# Interface edits in a minibinder against a Caulobacteraceae HPt domain

The starting design was a 92-residue helical minibinder, modelled against a largely helical face of an HPt (histidine-containing phosphotransfer) domain-containing protein from Caulobacteraceae. Every structure and binding outcome described here came from computation rather than experiment.

Target sequence: MTDPLAPLKARFRLRAAEDLERLERLWTEEPDSADIRRTVHDLAGSAGIFGHPALGEAALAIDDRYASGGHPEQPQMDLLLQRLREAAG

Starting design: SDRRARRLRRKVVEFLRELSRHPGDPDEVFEQYFPPDSPFSLDEILDAIRRRLRQMFDDPDDPDVEAELDPFLEWVVEQFARRFRRARRRRR

Modelled complex:
């Protein structure tokens, strides 16, 4: 039996690795960058579907913070980065 | 209309999530979410799935993204074809 989602799951793991590198750089160098918000929003919508519910929850928490007009806190970002390391594998 | 489209979009998300959880039984997951008496046509299902997957990979104009979606969408078409073949055999 072949998993029909296997190629898309593999693509998501590569994206998680790319997002990890992007967010590590941006959070250090440009913590107000709109690219952080966009990346987090996309992860919130996709990670749970591809078998990473903990990553999705961490991203959603930050996404909700932005939607309330706030800015992510360091512990929220630290958790997201940890979940990205786990997903990238 | 809008309610139908929202119901289909929610159903597609749930289908993809469950399919991801059960990679050994993909045909059964498809039947669970899109049984023969489902109100949605093949075209509606394919469009909703394609739209959702394109949003996830955030590159709607990249031909490489479309090529990566094709094998999955072809699998969905095959699931529909199997349903129609089985139904026609029962009628005879």
């Amino acid at each position: 039996m072949t998993d029909p989602l296997a190629p898309l799951k593999a693509r998501f793991r590569l994206r998680a690795a790319e997002d990890l590198e992007r967010l590590e750089r941006l959070w250090t160098e440009e913590p107000d960058s709109a690219d952080i918000r966009r990346t987090v929003h996309d992860l919130a919508g996709s990670a749970g579907i591809f078998g990473h519910p903990a990553l999705g929850e961490a991203a959603l928490a930050i996404d909700d913070r932005y939607a309330s007009g706030g800015h992510p806190e360091q512990p929220q970002m630290d958790l997201l980065l940890q979940r990205l390391r786990e997903a990238a594998g | 209309s809008d309610r139908r489209a929202r119901r289909l979009r929610r159903k597609v998300v749930e289908f993809l999530r469950e399919l991801s959880r059960h990679p050994g039984d993909p045909d059964e997951v498809f039947e669970q979410y899109f049984p023969p008496d489902s109100p949605f046509s093949l075209d509606e299902i394919l469009d909703a799935i394609r739209r959702r997957l394109r949003q996830m990979f955030d590159d709607p104009d990249d031909p490489d993204v479309e090529a990566e979606l094709d094998p999955f969408l072809e699998w969905v078409v095959e699931q529909f074809a199997r349903r129609f073949r089985r139904a026609r055999r029962r009628r005879r």

On binder helix 1, Val13 and Ser20 met target Ile49, Ser20 also hydrogen-bonded to target Lys9, and Leu19 lay against target Pro4 and Leu5. Helix 3 set Leu53, Met56 and Phe57 on a hydrophobic patch formed by target Leu8, Phe12, Ile49 and Phe50. On helix 4, Phe72 and Trp75 covered target Pro4, while Glu68 paired with target Arg11. Each design was compared with its parent sequence, the best one up to that point.

## 1. Glu68Ile

Binder Glu68, in helix 4, rested against target Arg11 and formed a salt bridge with it. Predicted affinity with Glu68Ile showed essentially no departure from the parent sequence, which was retained. The isoleucine touched target Leu8 and Arg11, and binder Asp58 gained a salt bridge to target Arg15. These contacts may have offset the lost charge pair.

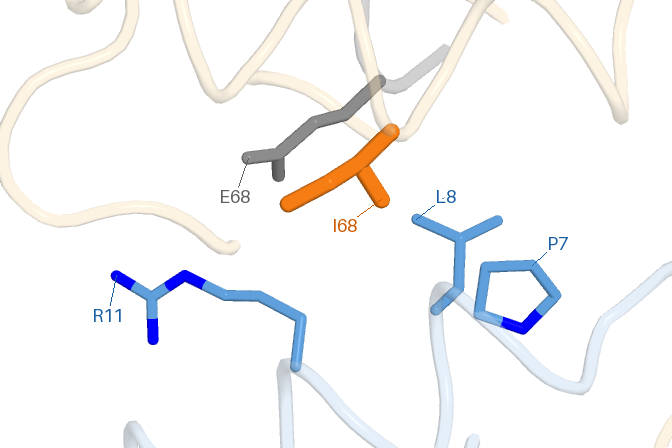
Glu68Ile, with the old side chain in gray, the new one in orange, and target Pro7, Leu8 and Arg11 in blue. These views use one predicted model apiece and draw its polar contacts as dashes; only those that persist from model to model count as bonds in the text.

## 2. Asp25Gln and Asp64Glu

Neither binder Asp25, in a loop, nor Asp64, in helix 4, touched the target consistently. Per the model, binding after Asp25Gln and Asp64Glu moved upward, and both edits were carried forward. The new residues made no lasting contact either, but binder Leu16, Leu53 and Met56 gained target Ile49, Phe50 and Phe12, respectively, while binder Phe57 lost target Leu8 and Phe50. The benefit was presumably indirect and could not be assigned to either edit.

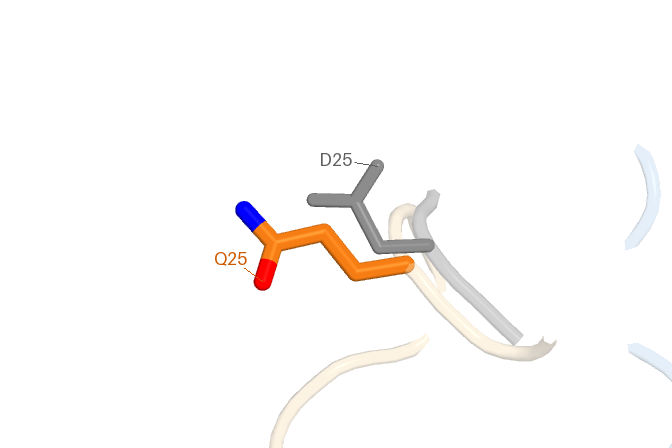
Asp25Gln, with no target residue near enough to draw.

## 3. Arg52His

Binder Arg52, in helix 3, hydrogen-bonded to the backbone of target Gly45. Given Arg52His, predicted binding dropped, and the edit was discarded. Histidine kept that bond and pressed against Gly45, but the binder shifted, moving its Leu19 from target Pro4 and Leu5 to Ile49. A shorter side chain holding the same partner may have drawn the binder into a less favorable position.

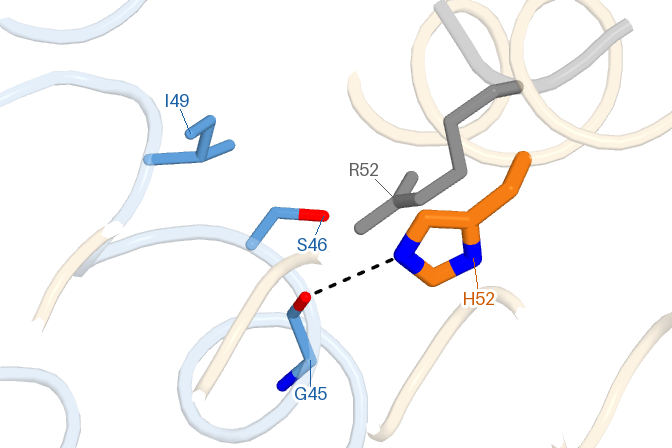
Arg52His beside target Gly45, Ser46 and Ile49.

## 4. Arg17Leu

Binder Arg17, in helix 1, only grazed target Gly48 and Ile49. Arg17Leu was predicted to be detrimental to binding and was not kept. In a shifted pose, the leucine reached target Gly56, Glu57 and Leu60, while binder Leu19 again left target Pro4 and Leu5. The added hydrophobic group appeared to favor a neighboring surface at the expense of the original one.

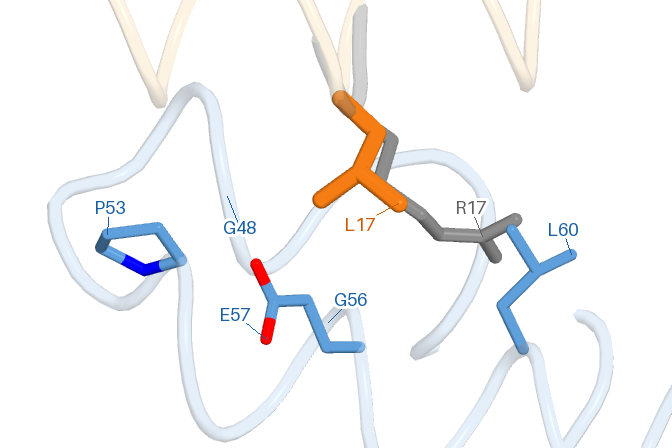
Arg17Leu near target Gly56, Glu57 and Leu60, with the old binder overlaid on the new pose.

## 5. Phe57Gln

Binder Phe57, in helix 3, lay against target Arg11 in the parent sequence. The computed call for Phe57Gln was that binding was sharply down, so phenylalanine stayed. Glutamine hydrogen-bonded to Arg11, but the pose moved and binder Met56 lost target Phe12. A polar bond was probably poor compensation for a large nonpolar ring beside the hydrophobic patch.

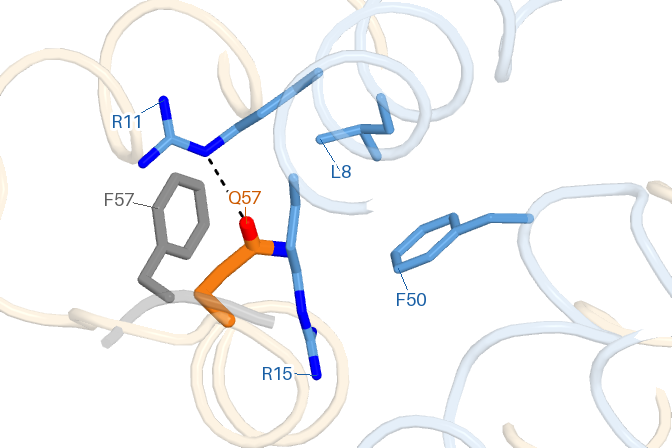
Phe57Gln among target Leu8, Arg11, Arg15 and Phe50.

## 6. Met56Ile

Binder Met56, in helix 3, contacted target Leu8, Arg11, Phe12 and Phe50, and its backbone hydrogen-bonded to target Arg15. Following Met56Ile, the target was expected to be bound better than by the parent sequence, and the edit was adopted. Isoleucine kept the backbone bond and sat on target Ser46 and Phe50. Binder Phe57 regained target Leu8, Phe12 and Phe50, suggesting that the compact, branched side chain left more room for the adjacent ring.

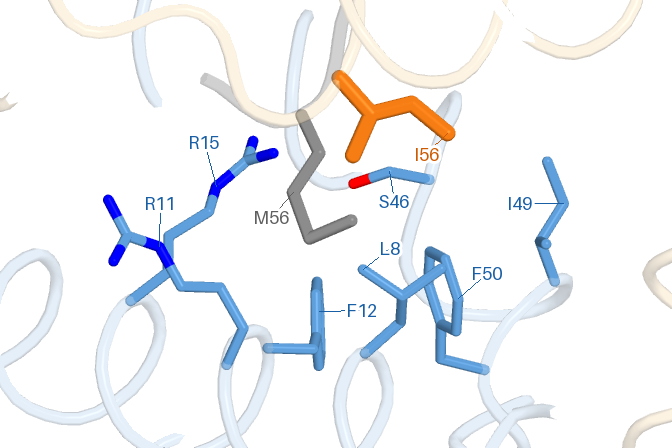
Met56Ile surrounded by target Leu8, Arg11, Phe12, Arg15, Ser46 and Phe50.

## 7. Pro23Val

Binder Pro23, in the loop after helix 1, leaned on target Asp3. Predicted affinity with Pro23Val declined from that of the parent sequence, so proline remained. Valine still touched Asp3, and binder Glu64 gained a salt bridge to target Arg11, but binder Ser20 and Leu53 lost target Phe50 and Leu8, respectively. Proline's restricted backbone may have helped to position the surrounding interface.

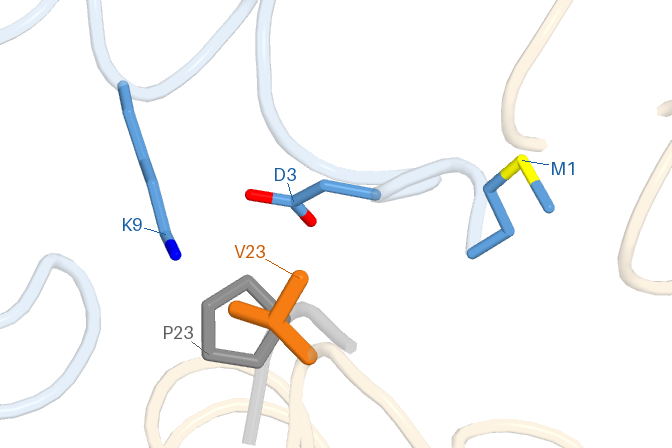
Pro23Val near target Met1, Asp3 and Lys9.

## 8. Arg54Leu and Glu68Gln

Binder Arg54, in helix 3, had no regular target partner, whereas Glu68 held its salt bridge to target Arg11. In the model, binding after Arg54Leu and Glu68Gln moved neither appreciably up nor down, and neither edit was kept. Leu54 remained unengaged, and Gln68 lay along target Arg11 and hydrogen-bonded to it. As with Glu68Ile, the charge at this position appeared dispensable.

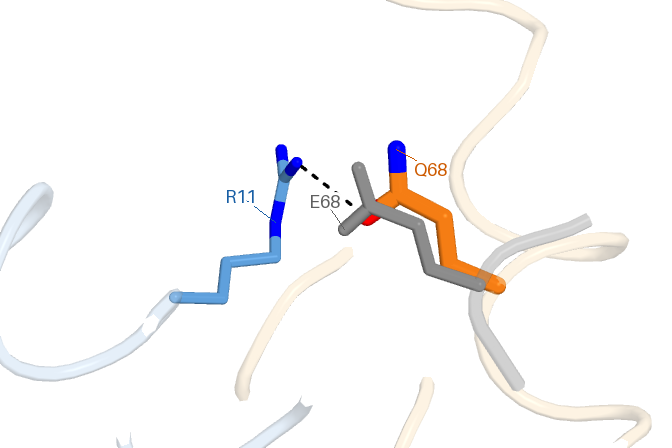
Glu68Gln beside target Arg11.

## 9. Arg92Gln

Arg92, the binder's C-terminal residue, made no persistent contact with the target. With Arg92Gln, modelled binding stayed about level, and the parent sequence stood. Glutamine found no partner either, consistent with a position outside the interface.

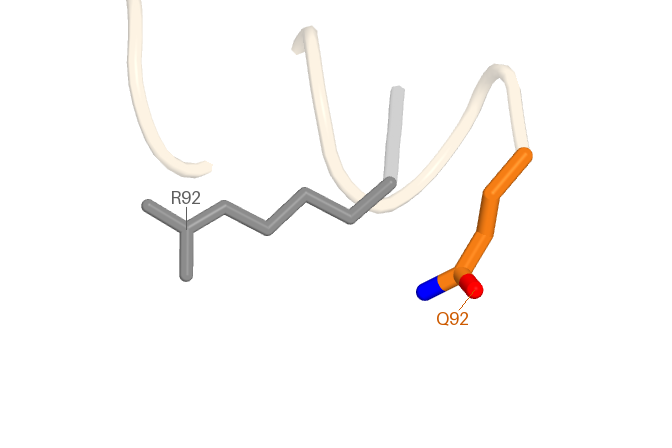
Arg92Gln, with the old binder overlaid on the new pose and no target residue close enough to show.

## 10. Leu19Ile and Phe72Arg

Binder Leu19, in helix 1, and Phe72, in helix 4, both covered target Pro4 and Leu5, and Phe72 also reached target Leu8. Applied together, Leu19Ile and Phe72Arg were predicted to be highly detrimental to binding and were rejected. Ile19 kept its predecessor's partners, but Arg72 touched only target Pro7, and binder Pro26 lost target Pro4. Placing a charge against a nonpolar surface was the likelier cause, although the edits were not tested separately.

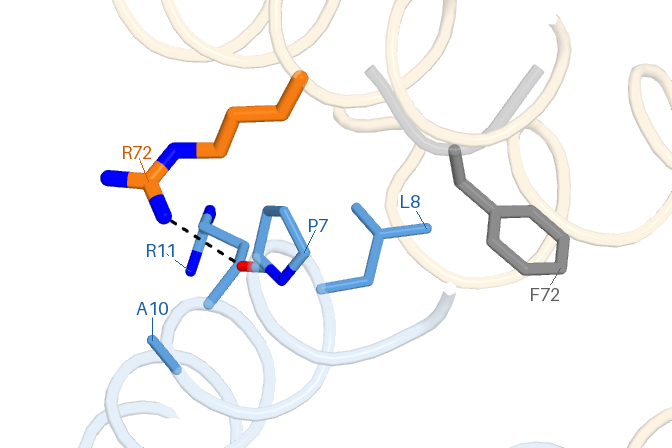
Phe72Arg near target Pro7, Leu8, Ala10 and Arg11, with the old binder overlaid on the new pose.

## 11. Arg52Leu

Binder Arg52 still hydrogen-bonded to the backbone of target Gly45. The prediction for Arg52Leu was that binding was up, and the edit joined the parent sequence. Leucine gave up the bond and only brushed target Ile49. Binder Leu53 moved from target Leu8 to Phe50, and binder Glu64 formed a salt bridge with target Arg11. Taken with Arg52His, this suggested that releasing Gly45 let helix 3 settle more favorably.

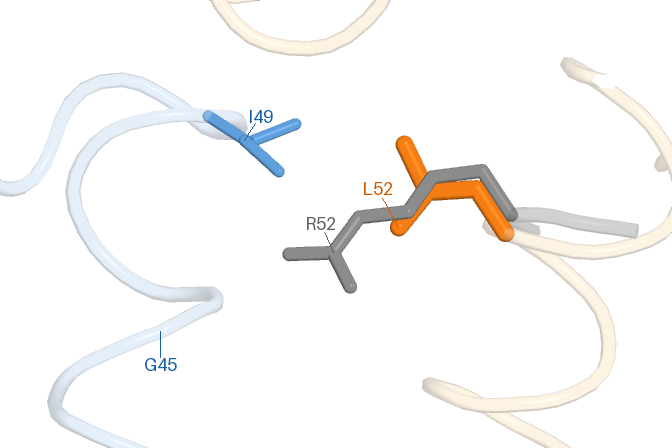
Arg52Leu beside target Gly45 and Ile49.

## 12. Gly24Asp

Binder Gly24, in the loop after helix 1, had no stable contact with the target. Following Gly24Asp, the target was expected to be bound about as well as by the parent sequence, which was left unchanged. The aspartate formed no lasting contact, and its charge probably remained in solvent.

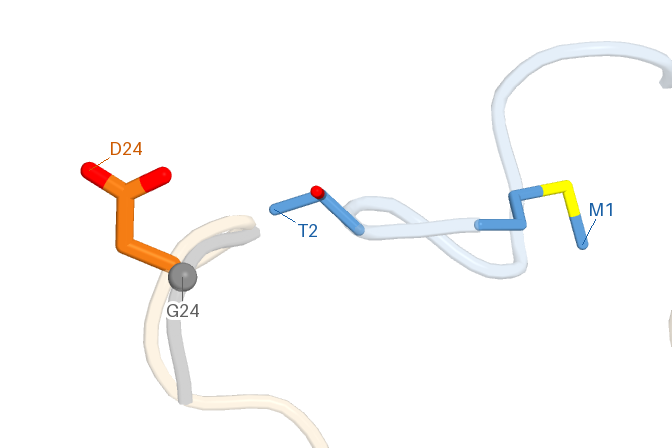
Gly24Asp near target Met1 and Thr2.

## 13. Phe57Leu and Leu69Ala

Binder Phe57 now contacted target Arg11, Phe12 and Phe50, while Leu69, in binder helix 4, skimmed target Leu8. Computed affinity with Phe57Leu and Leu69Ala showed a steep decline, and both edits were dropped. Leu57 touched target Leu8, Arg11 and Phe50 but missed Phe12, and Ala69 had no consistent partner. Lost aromatic packing was a plausible cause, though shortening residue 69 may also have contributed.

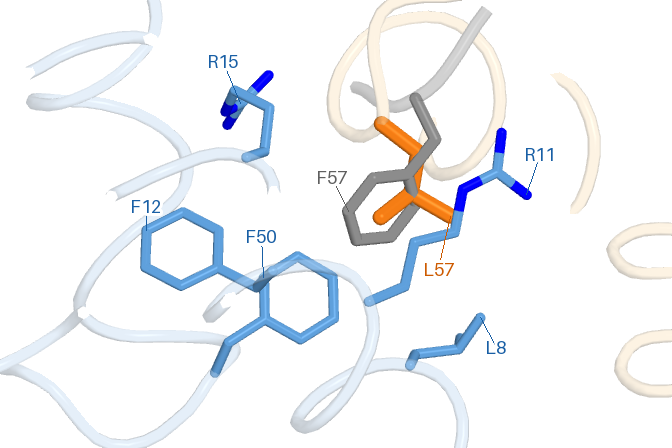
Phe57Leu among target Leu8, Arg11, Phe12, Arg15 and Phe50.

## 14. Phe57Tyr

Phe57Tyr added a hydroxyl to the binder ring that lay against target Arg11, Phe12 and Phe50. Per the model, binding moved far downward, and the parent sequence was retained. Tyrosine kept only the Arg11 contact. Its hydroxyl was probably too bulky or too polar to be buried against the target's phenylalanines.

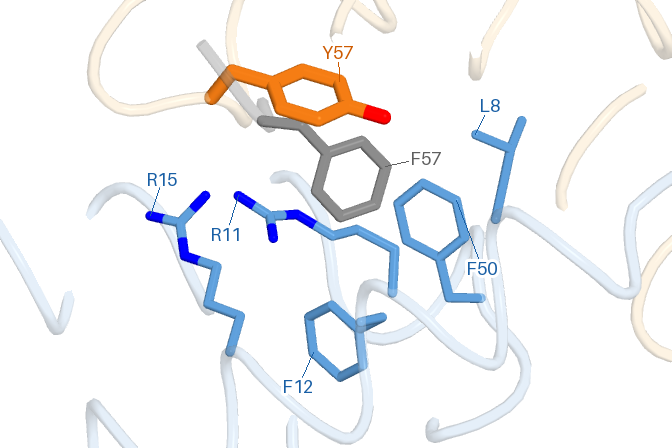
Phe57Tyr with target Leu8, Arg11, Phe12, Arg15 and Phe50.

## 15. Ser20Asn

Binder Ser20, in helix 1, hydrogen-bonded to the backbone of target Ile49 and touched target Phe50. Given Ser20Asn, predicted binding dropped steeply, so serine stayed. Asparagine preserved both interactions, added a hydrogen bond to target Lys9 and reached target Gly51. The contacts did not explain the loss, although crowding by the larger amide was one possibility.

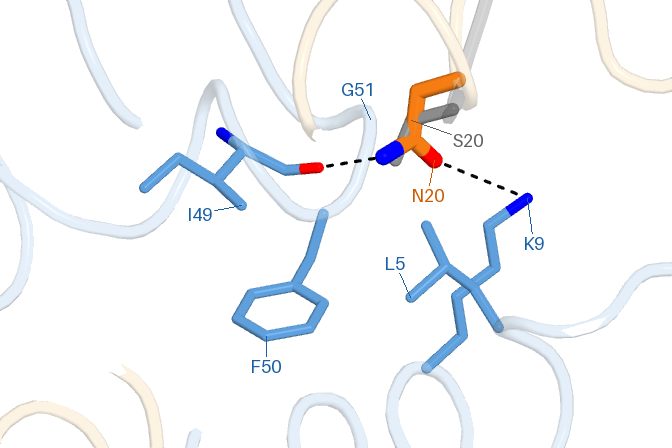
Ser20Asn among target Leu5, Lys9, Ile49, Phe50 and Gly51.

## 16. Phe57Met

Phe57Met replaced the binder ring on target Arg11, Phe12 and Phe50 with a flexible nonpolar chain. The edit was predicted to be strongly detrimental to binding and was not adopted. Methionine reached target Leu8, Arg11 and Phe50 but not Phe12, and binder Asp62 and Glu64 lost their salt bridges to target Arg11. Hydrophobicity alone apparently could not substitute for the flat, rigid ring.

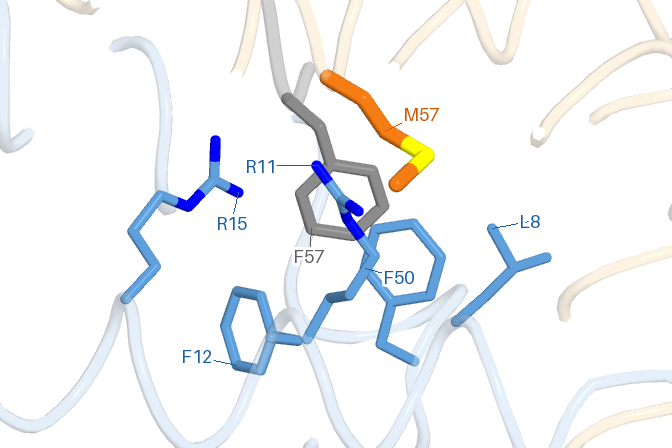
Phe57Met beside target Leu8, Arg11, Phe12, Arg15 and Phe50.

## The final design and the target's preferences

Design 11, carrying Asp25Gln, Arg52Leu, Met56Ile and Asp64Glu, was the best overall. It was predicted to bind far better than the starting design, and its interface was modelled with confidence.

Final sequence: SDRRARRLRRKVVEFLRELSRHPGQPDEVFEQYFPPDSPFSLDEILDAIRRLLRQIFDDPDDPEVEAELDPFLEWVVEQFARRFRRARRRRR

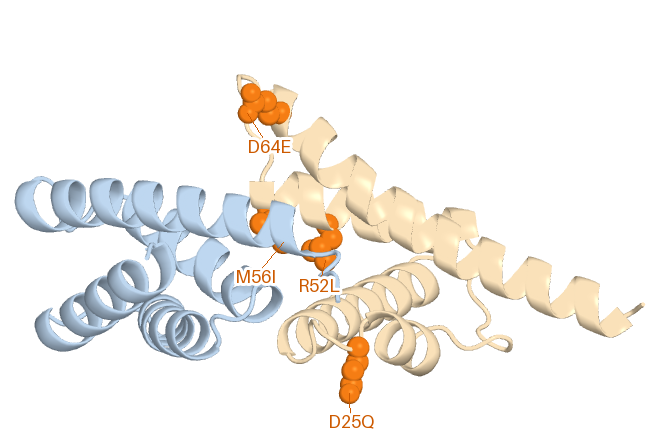
The final complex, with the target in pale blue, the binder in pale orange and side chains that differ from the start as orange spheres.

The predictions favored a close nonpolar fit between binder helix 3 and the patch around target Phe12 and Phe50. The preferred combination was phenylalanine at binder position 57, compact isoleucine at 56, and leucine rather than a hydrogen-bonding residue at 52. Every design that replaced Phe57 fared far worse, even with tyrosine. Elsewhere on the binder, the predictions favored a small serine at 20 against the backbone of target Ile49, proline at 23 and, on the evidence of a paired edit only, nonpolar cover from Leu19 and Phe72 around target Pro4 and Leu5.

Binder Asp62, Glu64 and Glu68 all paired with target Arg11 in the final model, although the charge at 68 had appeared optional in earlier designs. Edits at binder positions 24 and 92 made little difference. The predictions argued against polar groups on the hydrophobic patch, asparagine at 20, and edits such as Arg17Leu and Arg52His that moved helix 1 off target Pro4 and Leu5.